# Mutations in an antibody Fv modelled against ferric uptake regulation protein

The starting design is an antibody Fv that sits over a loop and neighbouring helices of the ferric uptake regulation protein from Litorivicinus lipolyticus.

Target: MGKSEHSRIASLYRLRETLRQAEQNSGMSDWPLAEKVVYAIVGHAQHEGALLSVAEVESHVLLGDFSRATIYRALDGLKVRGAIKSTIDPDDGRVHRLSLAD

Starting design: VH: QVQLQQSRAELARPGASVKMSCKASGYTFTDYSMQWVKQRPGQALEWIGYIIPENGSTKNNQKFKDKATLTADKSSSTAYMQLSSLTSDDSAVYYCARMSDHEDYWGQGTTLTVSS VL: DIVLTQSPAILSVTPGDSVSLSCRASQSIGRKLHWYQQRSHESPRLLITYGSNRVSGIPSRFSGNGSGTDFTLNINSVETEDFGMYFCQQNYSKDWTFGGGTKLEIK

The predicted pose of the binder on its target:
């Protein structure tokens, strides 16, 4: 194993440590992993000025390792805990938009 | 399980009105819009419009603006469509559907026959 | 109104063949194009959303591509349950429209 590969592995370790600390500091340590990822996706998009639809979240690259059923359970769990909300798009009644709850 | 149960087949005369229903179960009725779609025998689907049951607002295809009136009753979780001034061109199967950008649920359809 | 033109109107194939169904919009609609299947005597069934996003439970032999005005539904290795009508639908404009359909029938 080459020296640059060991450096990349060490960097991955540090990123995981940082992520865990951030989740603990935000009170998310006990959330299912899929909920943490969905919450981050919705929040990041909203910070960038976009409210993602359910379909856009479902197809997000960061959720590629999760089943559709797991993603829907995560969306439901986040709504139940009051972390996100879902609203009908005022311009398109087919579409639901996701945002962080106040 | 999400289910949309539509009312029975209708036979009507030209010039009459008919009101058909779509009873929803297995989900929170006010969380989704309800769509209506027309399909004449052997032909394409035509979107009629939708209703948002929470506040009663509707959006109709301009073609059906004076033909179809969409309403909903939150207490019974039932959407309604009234068709007025019937002609033979209104003879079709009418579907209710809960359409979204990631999944659909459709009723079984209500057949309307308009004949003299 | 945005007109969706589907071609061919009828596509006759043998099970196992791979096919492509076309839907052309009269103006750019971005990715707001969805594909439905309707078997004889059944309600429509959503297959693909936003041009390419396969709905949960839809077999992987179905795929979609395109954006703007030209969209394609692909069916790799057609199975006997796939015969029926296929419609595209747009929700870009205020008045949503369906295409005229392509009938997929056994040769």
């Amino acid at each position: 194993m080459g020296k640059s590969e060991h450096s990349r592995i060490a960097s991955l370790y540090r990123l995981r440590e940082t992520l865990r600390q951030a989740e603990q500091n935000s009170g998310m340590s006990d959330w299912p992993l899929a909920e943490k990822v969905v919450y981050a996706i919705v929040g990041h998009a909203q910070h960038e000025g976009a409210l993602l639809s359910v379909a856009e979240v479902e197809s997000h690259v960061l959720l590629g390792d999760f089943s559709r059923a797991t993603i829907y359970r995560a969306l439901d769990g986040l709504k139940v805990r009051g972390a996100i909300k879902s609203t009908i798009d005022p311009d398109d009644g087919r579409v639901h938009r996701l945002s962080l709850a106040d | 399980q999400v289910q949309l149960q539509q009312s029975r087949a209708e036979l009507a005369r030209p010039g009459a009105s008919v009101k058909m229903s779509c009873k929803a179960s297995g989900y929170t009725f006010t969380d989704y819009s309800m769509q209506w779609v027309k399909q004449r025998p052997g032909q394409a689907l035509e979107w009629i419009g939708y209703i948002i049951p929470e506040n009663g607002s509707t959006k109709n295809n301009q073609k059906f603006k004076d033909k179809a009136t969409l309403t909903a009753d939150k207490s019974s979780s039932t959407a309604y469509m009234q068709l007025s001034s019937l002609t033979s061109d209104d003879s079709a199967v009418y579907y209710c559907a809960r359409m979204s950008d990631h999944e659909d649920y459709w009723g079984q359809g209500t057949t309307l026959t308009v004949s003299s | 109104d945005i007109v969706l033109t589907q071609s061919p109107a009828i596509l006759s194939v043998t099970p196992g063949d791979s096919v492509s169904l076309s839907c052309r919009a009269s103006q750019s609609i971005g990715r707001k194009l969805h594909w439905y299947q309707q078997r004889s005597h059944e309600s429509p069934r959503l297959l693909i959303t936003y041009g390419s996003n396969r709905v949960s439970g839809i077999p992987s032999r179905f795929s979609g591509n395109g954006s703007g005005t030209d969209f394609t539904l692909n069916i790799n290795s057609v199975e006997t349950e796939d015969f029926g009508m296929y419609f595209c639908q747009q929700n870009y404009s205020k008045d949503w429209t369906f295409g005229g359909g392509t009938k997929l029938e056994i040769k």

Binding was never measured; every structure and outcome here is a computed prediction. Binder residues are marked HC (heavy chain) or LC (light chain), and numbering is sequential along each chain.

The interface centres on target Arg94, which forms a salt bridge with HC Asp104, hydrogen-bonds to LC Tyr36 and LC Gln89, and lies against HC Met99 and LC Trp96. In the same loop, target Gly93 faces the HC and target Asp92 the LC.

## 1. HC His102→Arg

HC His102, in CDR-H3, rests against target Val54 and Tyr72. The predicted grip of the arginine variant tightens, and it becomes the current lead. Arginine keeps the tyrosine contact and forms a salt bridge with target Asp76, which probably outweighs repulsion from nearby target Lys79.

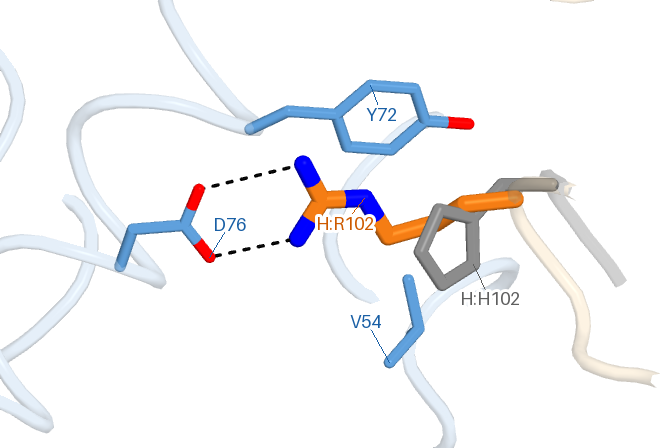
HC His102→Arg (old side chain gray, new orange) with target Val54, Tyr72 and Asp76 (blue), the old binder overlaid on the new pose. Throughout, dashed lines are the polar contacts of just the one model drawn; the text goes by what most predictions agree on, which may be fewer bonds.

## 2. HC Ser33→Gly

HC Ser33, in CDR-H1, touches target Gly93 and hydrogen-bonds to its backbone. The modelled complex bearing glycine is likely far looser than with the current lead. Glycine only grazes target Ile88, and new contacts elsewhere apparently cannot replace the serine hydroxyl.

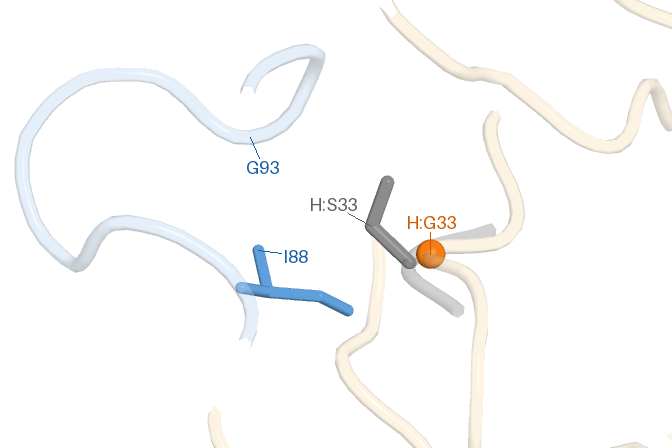
HC Ser33→Gly with target Ile88 and Gly93.

## 3. HC Arg102→Pro

HC Arg102 contacts target Tyr72 and pairs with target Asp76. Grafting proline onto the current lead greatly loosens its predicted grip. The tyrosine contact survives, but the salt bridge goes, the pose shifts and hydrogen bonds to target Gly93 break. Proline's rigidity may compound the loss of charge.

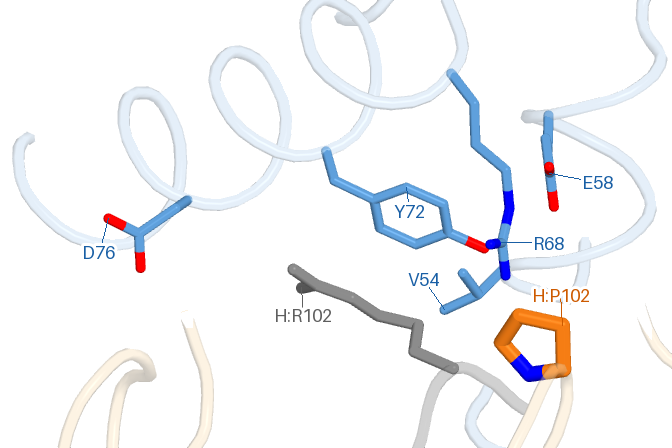
HC Arg102→Pro with target Val54, Tyr72 and Asp76.

## 4. HC Arg102→Gln

Neutral glutamine replaces the same partner of target Asp76. Predicted binding gets worse. Glutamine lies against target Val54 and Tyr72 without a salt bridge, suggesting that length and polarity do not substitute for positive charge.

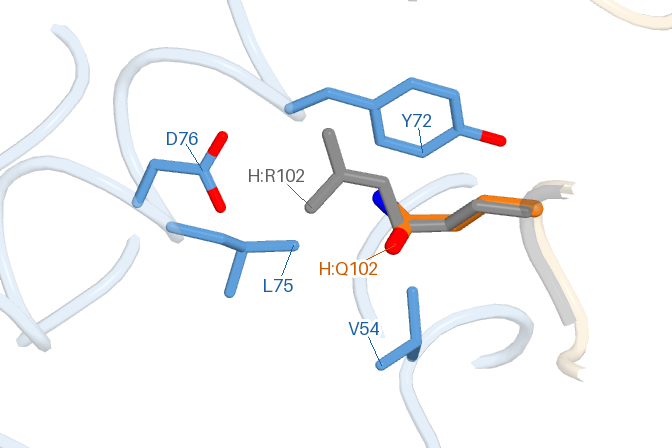
HC Arg102→Gln with target Val54, Tyr72, Leu75 and Asp76.

## 5. HC Asp101→Pro

HC Asp101, in CDR-H3, touches target Val54 and shares a backbone-to-backbone hydrogen bond with target Arg94. Judged against the current lead, the proline variant's computed hold is far looser. Proline meets target Arg94 and Val95 in a shifted pose without that bond, plausibly because it has no amide hydrogen and constrains the loop.

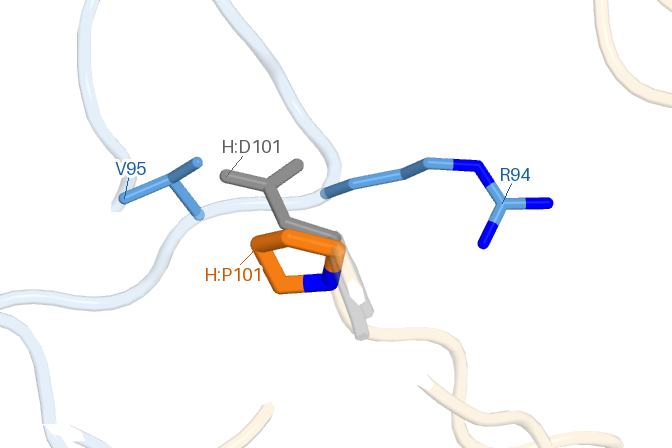
HC Asp101→Pro with target Arg94 and Val95, the old binder overlaid on the new pose.

## 6. HC Asp101→Glu

This mutation lengthens the acidic side chain beside target Val54 by one methylene. Its predicted effect on binding is positive, and the design becomes the current lead. Glutamate preserves the backbone bond to target Arg94, hydrogen-bonds to the backbone of target Val54 and contacts target Val95. The extra reach probably brings the carboxylate within bonding distance.

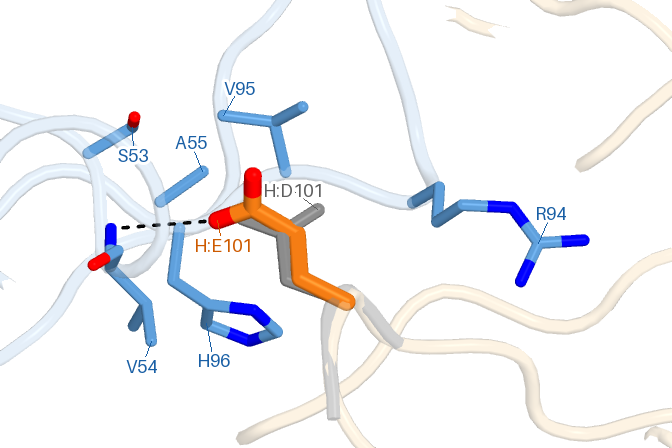
HC Asp101→Glu with target Val54, Ala55, Arg94 and Val95.

## 7. HC Tyr32→Lys

HC Tyr32, in CDR-H1, leans on His96 in a target strand. The lysine variant's predicted grip loosens sharply. The pose shifts, with lysine close to target Lys79; both the lost ring contact and charge repulsion may contribute.

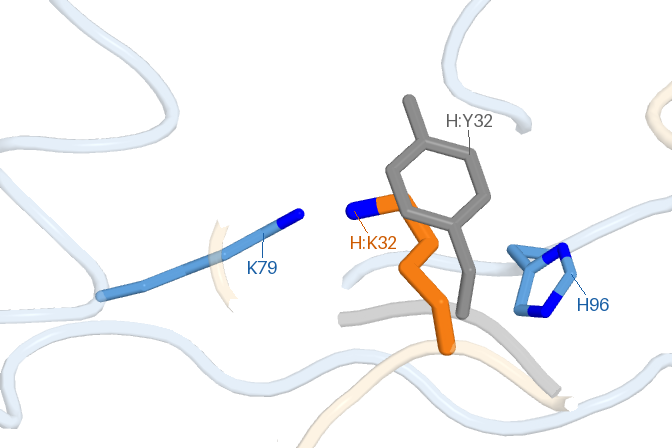
HC Tyr32→Lys with target Lys79 and His96, the old binder overlaid on the new pose.

## 8. HC Ser33→Asp

A carboxylate replaces the hydroxyl that bonds to the backbone of target Gly93. The complex is predicted to be much looser than with the current lead. Aspartate still touches that glycine, but the hydrogen bond is lost, as is a salt bridge between HC Lys59 and target Asp91. The site may need a donor, which charged aspartate cannot supply.

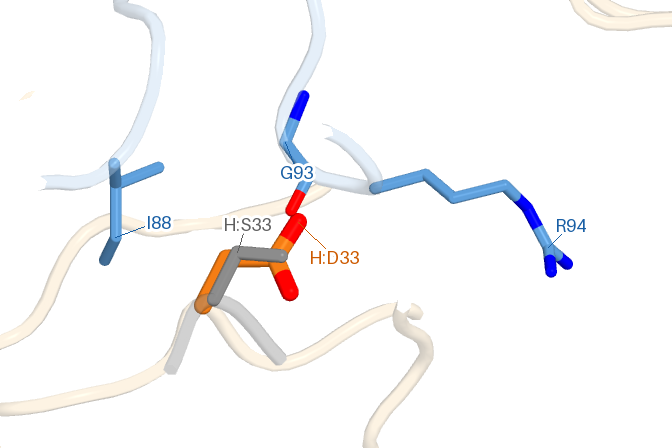
HC Ser33→Asp with target Ile88, Gly93 and Arg94.

## 9. HC Arg102→Ser

In the current lead, HC Arg102 spans target Val54, Tyr72 and Asp76. Introducing serine greatly weakens the modelled grip. The pose shifts and serine merely brushes target Arg68, presumably lacking both the reach and the charge for this helical surface.

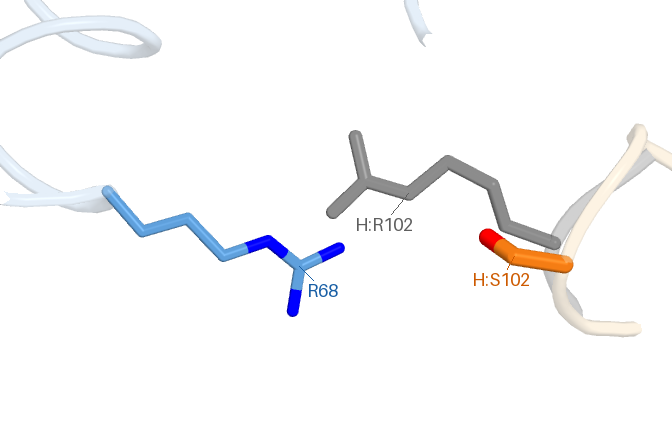
HC Arg102→Ser with target Arg68, the old binder overlaid on the new pose.

## 10. HC Ser33→Tyr

An aromatic side chain replaces the serine bonded to target Gly93. Predicted binding gets much worse. Tyrosine settles against target Ile88 in a shifted pose, and HC Ile52 loses its contact there. The new hydroxyl probably sits too far out to reproduce serine's bond.

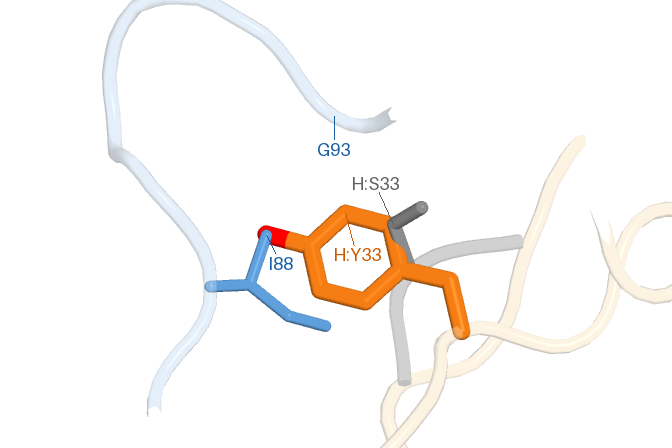
HC Ser33→Tyr with target Ile88 and Gly93.

## 11. HC Thr30→Ile

HC Thr30, in CDR-H1, makes only glancing contact with target Ile88. The isoleucine variant's predicted hold is neither firmer nor looser, so the current lead stays. Isoleucine is equally peripheral, which likely explains the tolerance.

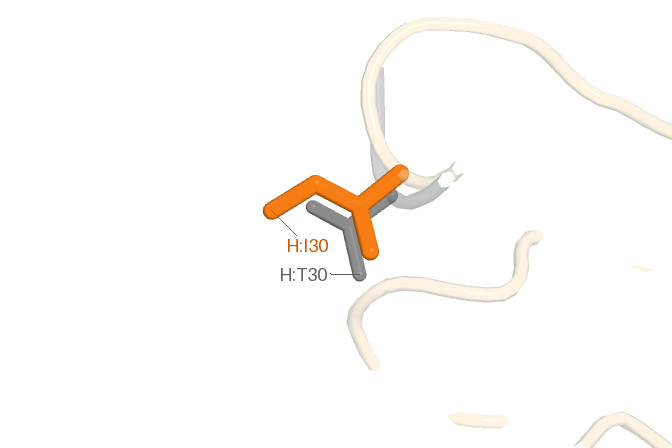
HC Thr30→Ile, with no target residue near enough to draw.

## 12. HC Arg102→His

This mutation restores the starting residue in place of the arginine paired with target Asp76. The computed effect on binding is negative. Histidine touches target Tyr72 without a salt bridge, and LC Asn53 lets go of target Arg68. Arginine's charge thus appears to matter alongside HC Glu101 too.

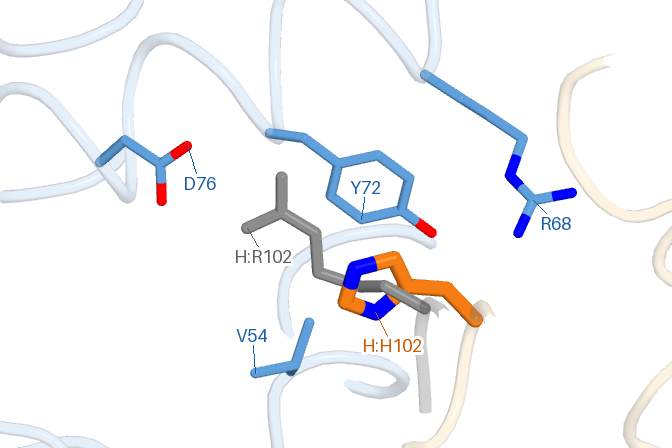
HC Arg102→His with target Val54, Arg68, Tyr72 and Asp76.

## 13. HC Tyr32→Gln

Glutamine replaces the ring lying against target His96. The variant's predicted grip loosens. Glutamine only skims target Ile88 and His96. The penalty is smaller than with lysine, consistent with both losing a useful ring but only lysine adding repulsion.

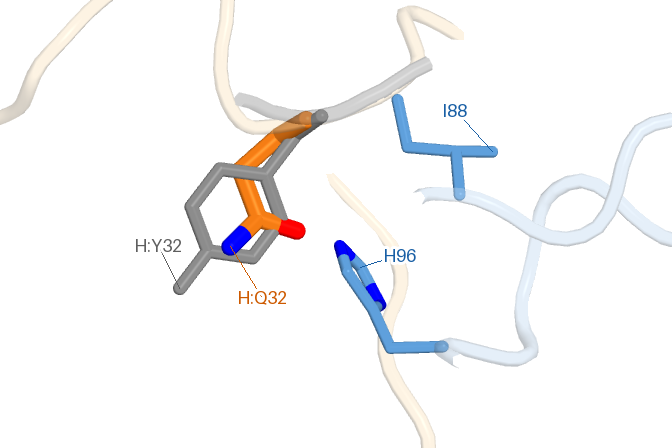
HC Tyr32→Gln with target Ile88 and His96.

## 14. LC Asn91→His

LC Asn91, in CDR-L3, hydrogen-bonds to target Asp92. The modelled complex bearing histidine is likely tighter, and this design becomes the current lead. Histidine keeps the bond and fits against target Asp92 and Arg94, which gain a salt bridge from LC Lys32 and a hydrogen bond from LC His34, respectively. Closer enclosure of the loop probably offsets the lost pairing of HC Lys59 with target Asp91.

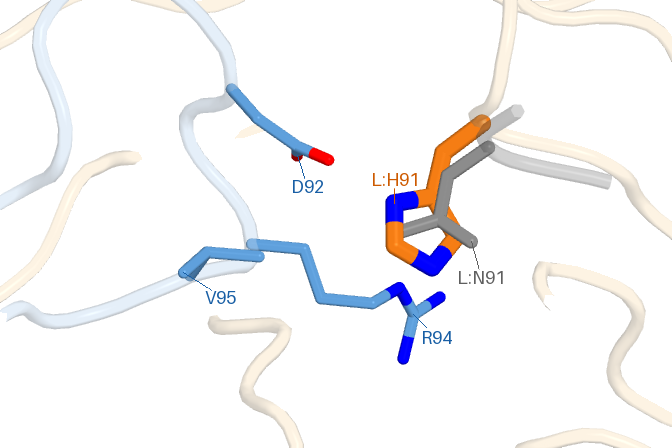
LC Asn91→His with target Asp92, Arg94 and Val95.

## 15. LC Asn53→Glu

LC Asn53, in CDR-L2, lies against target Arg68 and hydrogen-bonds to it. Grafting glutamate onto the current lead loosens its predicted grip severely. Glutamate finds no stable partner, the pose shifts and HC contacts with target Gly93 are lost. The contacts do not explain why no salt bridge to the arginine forms.

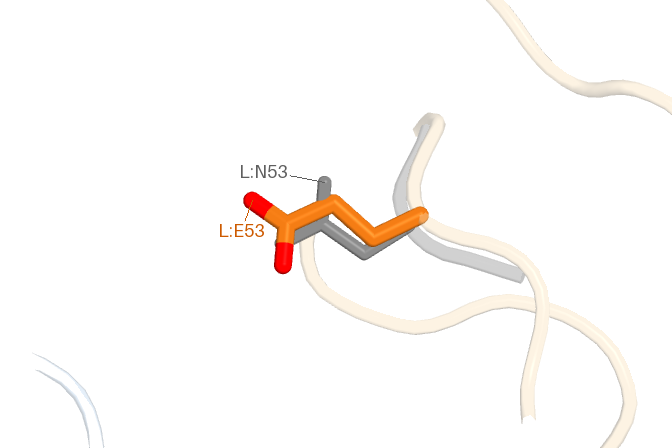
LC Asn53→Glu, the old binder overlaid on the new pose, with no target residue near enough to draw.

## 16. LC Arg54→Thr

LC Arg54, in CDR-L2, hydrogen-bonds through its backbone to target Arg68. With threonine, predicted binding stays about where it was, and the mutation is not kept. Threonine also bonds to that residue, suggesting that the long, charged side chain contributes little.

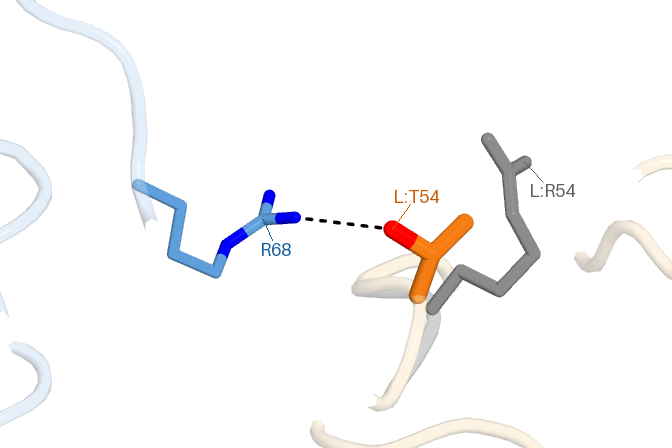
LC Arg54→Thr with target Arg68.

## 17. LC His91→Tyr

LC His91 bonds to target Asp92 and adjoins target Arg94. Judged against the current lead, the tyrosine variant's computed hold is far looser. Tyrosine scarcely contacts either residue, and HC Ser100 loses its backbone bond to target Arg94. The larger ring probably does not fit where asparagine and histidine do.

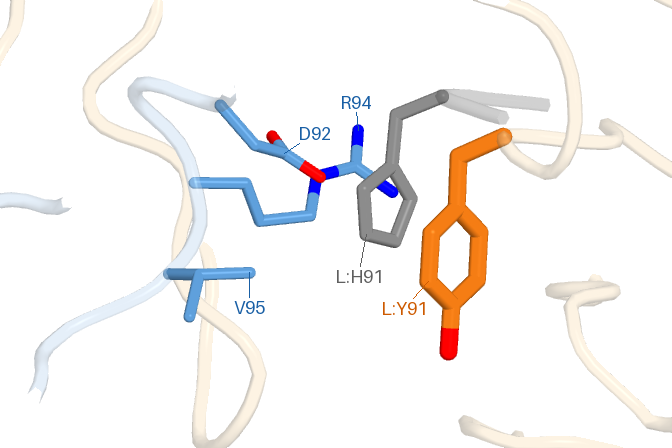
LC His91→Tyr with target Asp92, Arg94 and Val95.

## The final design

The best design is design 14, carrying HC Asp101→Glu/HC His102→Arg/LC Asn91→His. It is predicted to bind far better than the start, with a confidently modelled interface.

Final design: VH: QVQLQQSRAELARPGASVKMSCKASGYTFTDYSMQWVKQRPGQALEWIGYIIPENGSTKNNQKFKDKATLTADKSSSTAYMQLSSLTSDDSAVYYCARMSEREDYWGQGTTLTVSS VL: DIVLTQSPAILSVTPGDSVSLSCRASQSIGRKLHWYQQRSHESPRLLITYGSNRVSGIPSRFSGNGSGTDFTLNINSVETEDFGMYFCQQHYSKDWTFGGGTKLEIK

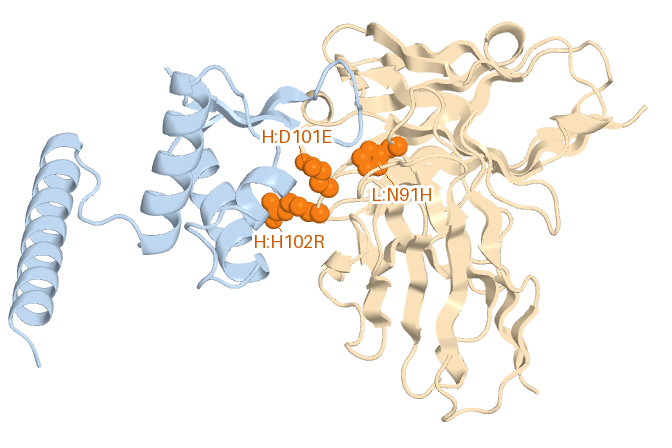
The final complex, with the target pale blue, the binder pale orange and side chains that differ from the start as orange spheres.

## What the target wants from a binder

The predictions favor enclosing the target's Asp92–Arg94 loop. The polar and aromatic pocket around target Arg94, including HC Asp104, remains in the final design. Beside it, they favor a small hydroxyl at HC 33 for the target Gly93 backbone, and a compact, hydrogen-bonding ring at LC 91 for target Asp92.

Beyond the loop, they favor glutamate at HC 101 to reach the backbone of target Val54 and Ala55, a long cation at HC 102 for target Tyr72 and Asp76, an aromatic ring at HC 32 against target His96, and a neutral amide at LC 53 beside target Arg68. HC 30 and LC 54 each tolerate the one mutation tried.

The predictions disfavor proline at HC 101 or HC 102, losing the charge at HC 102 or the ring at HC 32, glycine or aspartate at HC 33, and tyrosine at HC 33 or LC 91. They also disfavor glutamate at LC 53, despite the opposite charge nearby.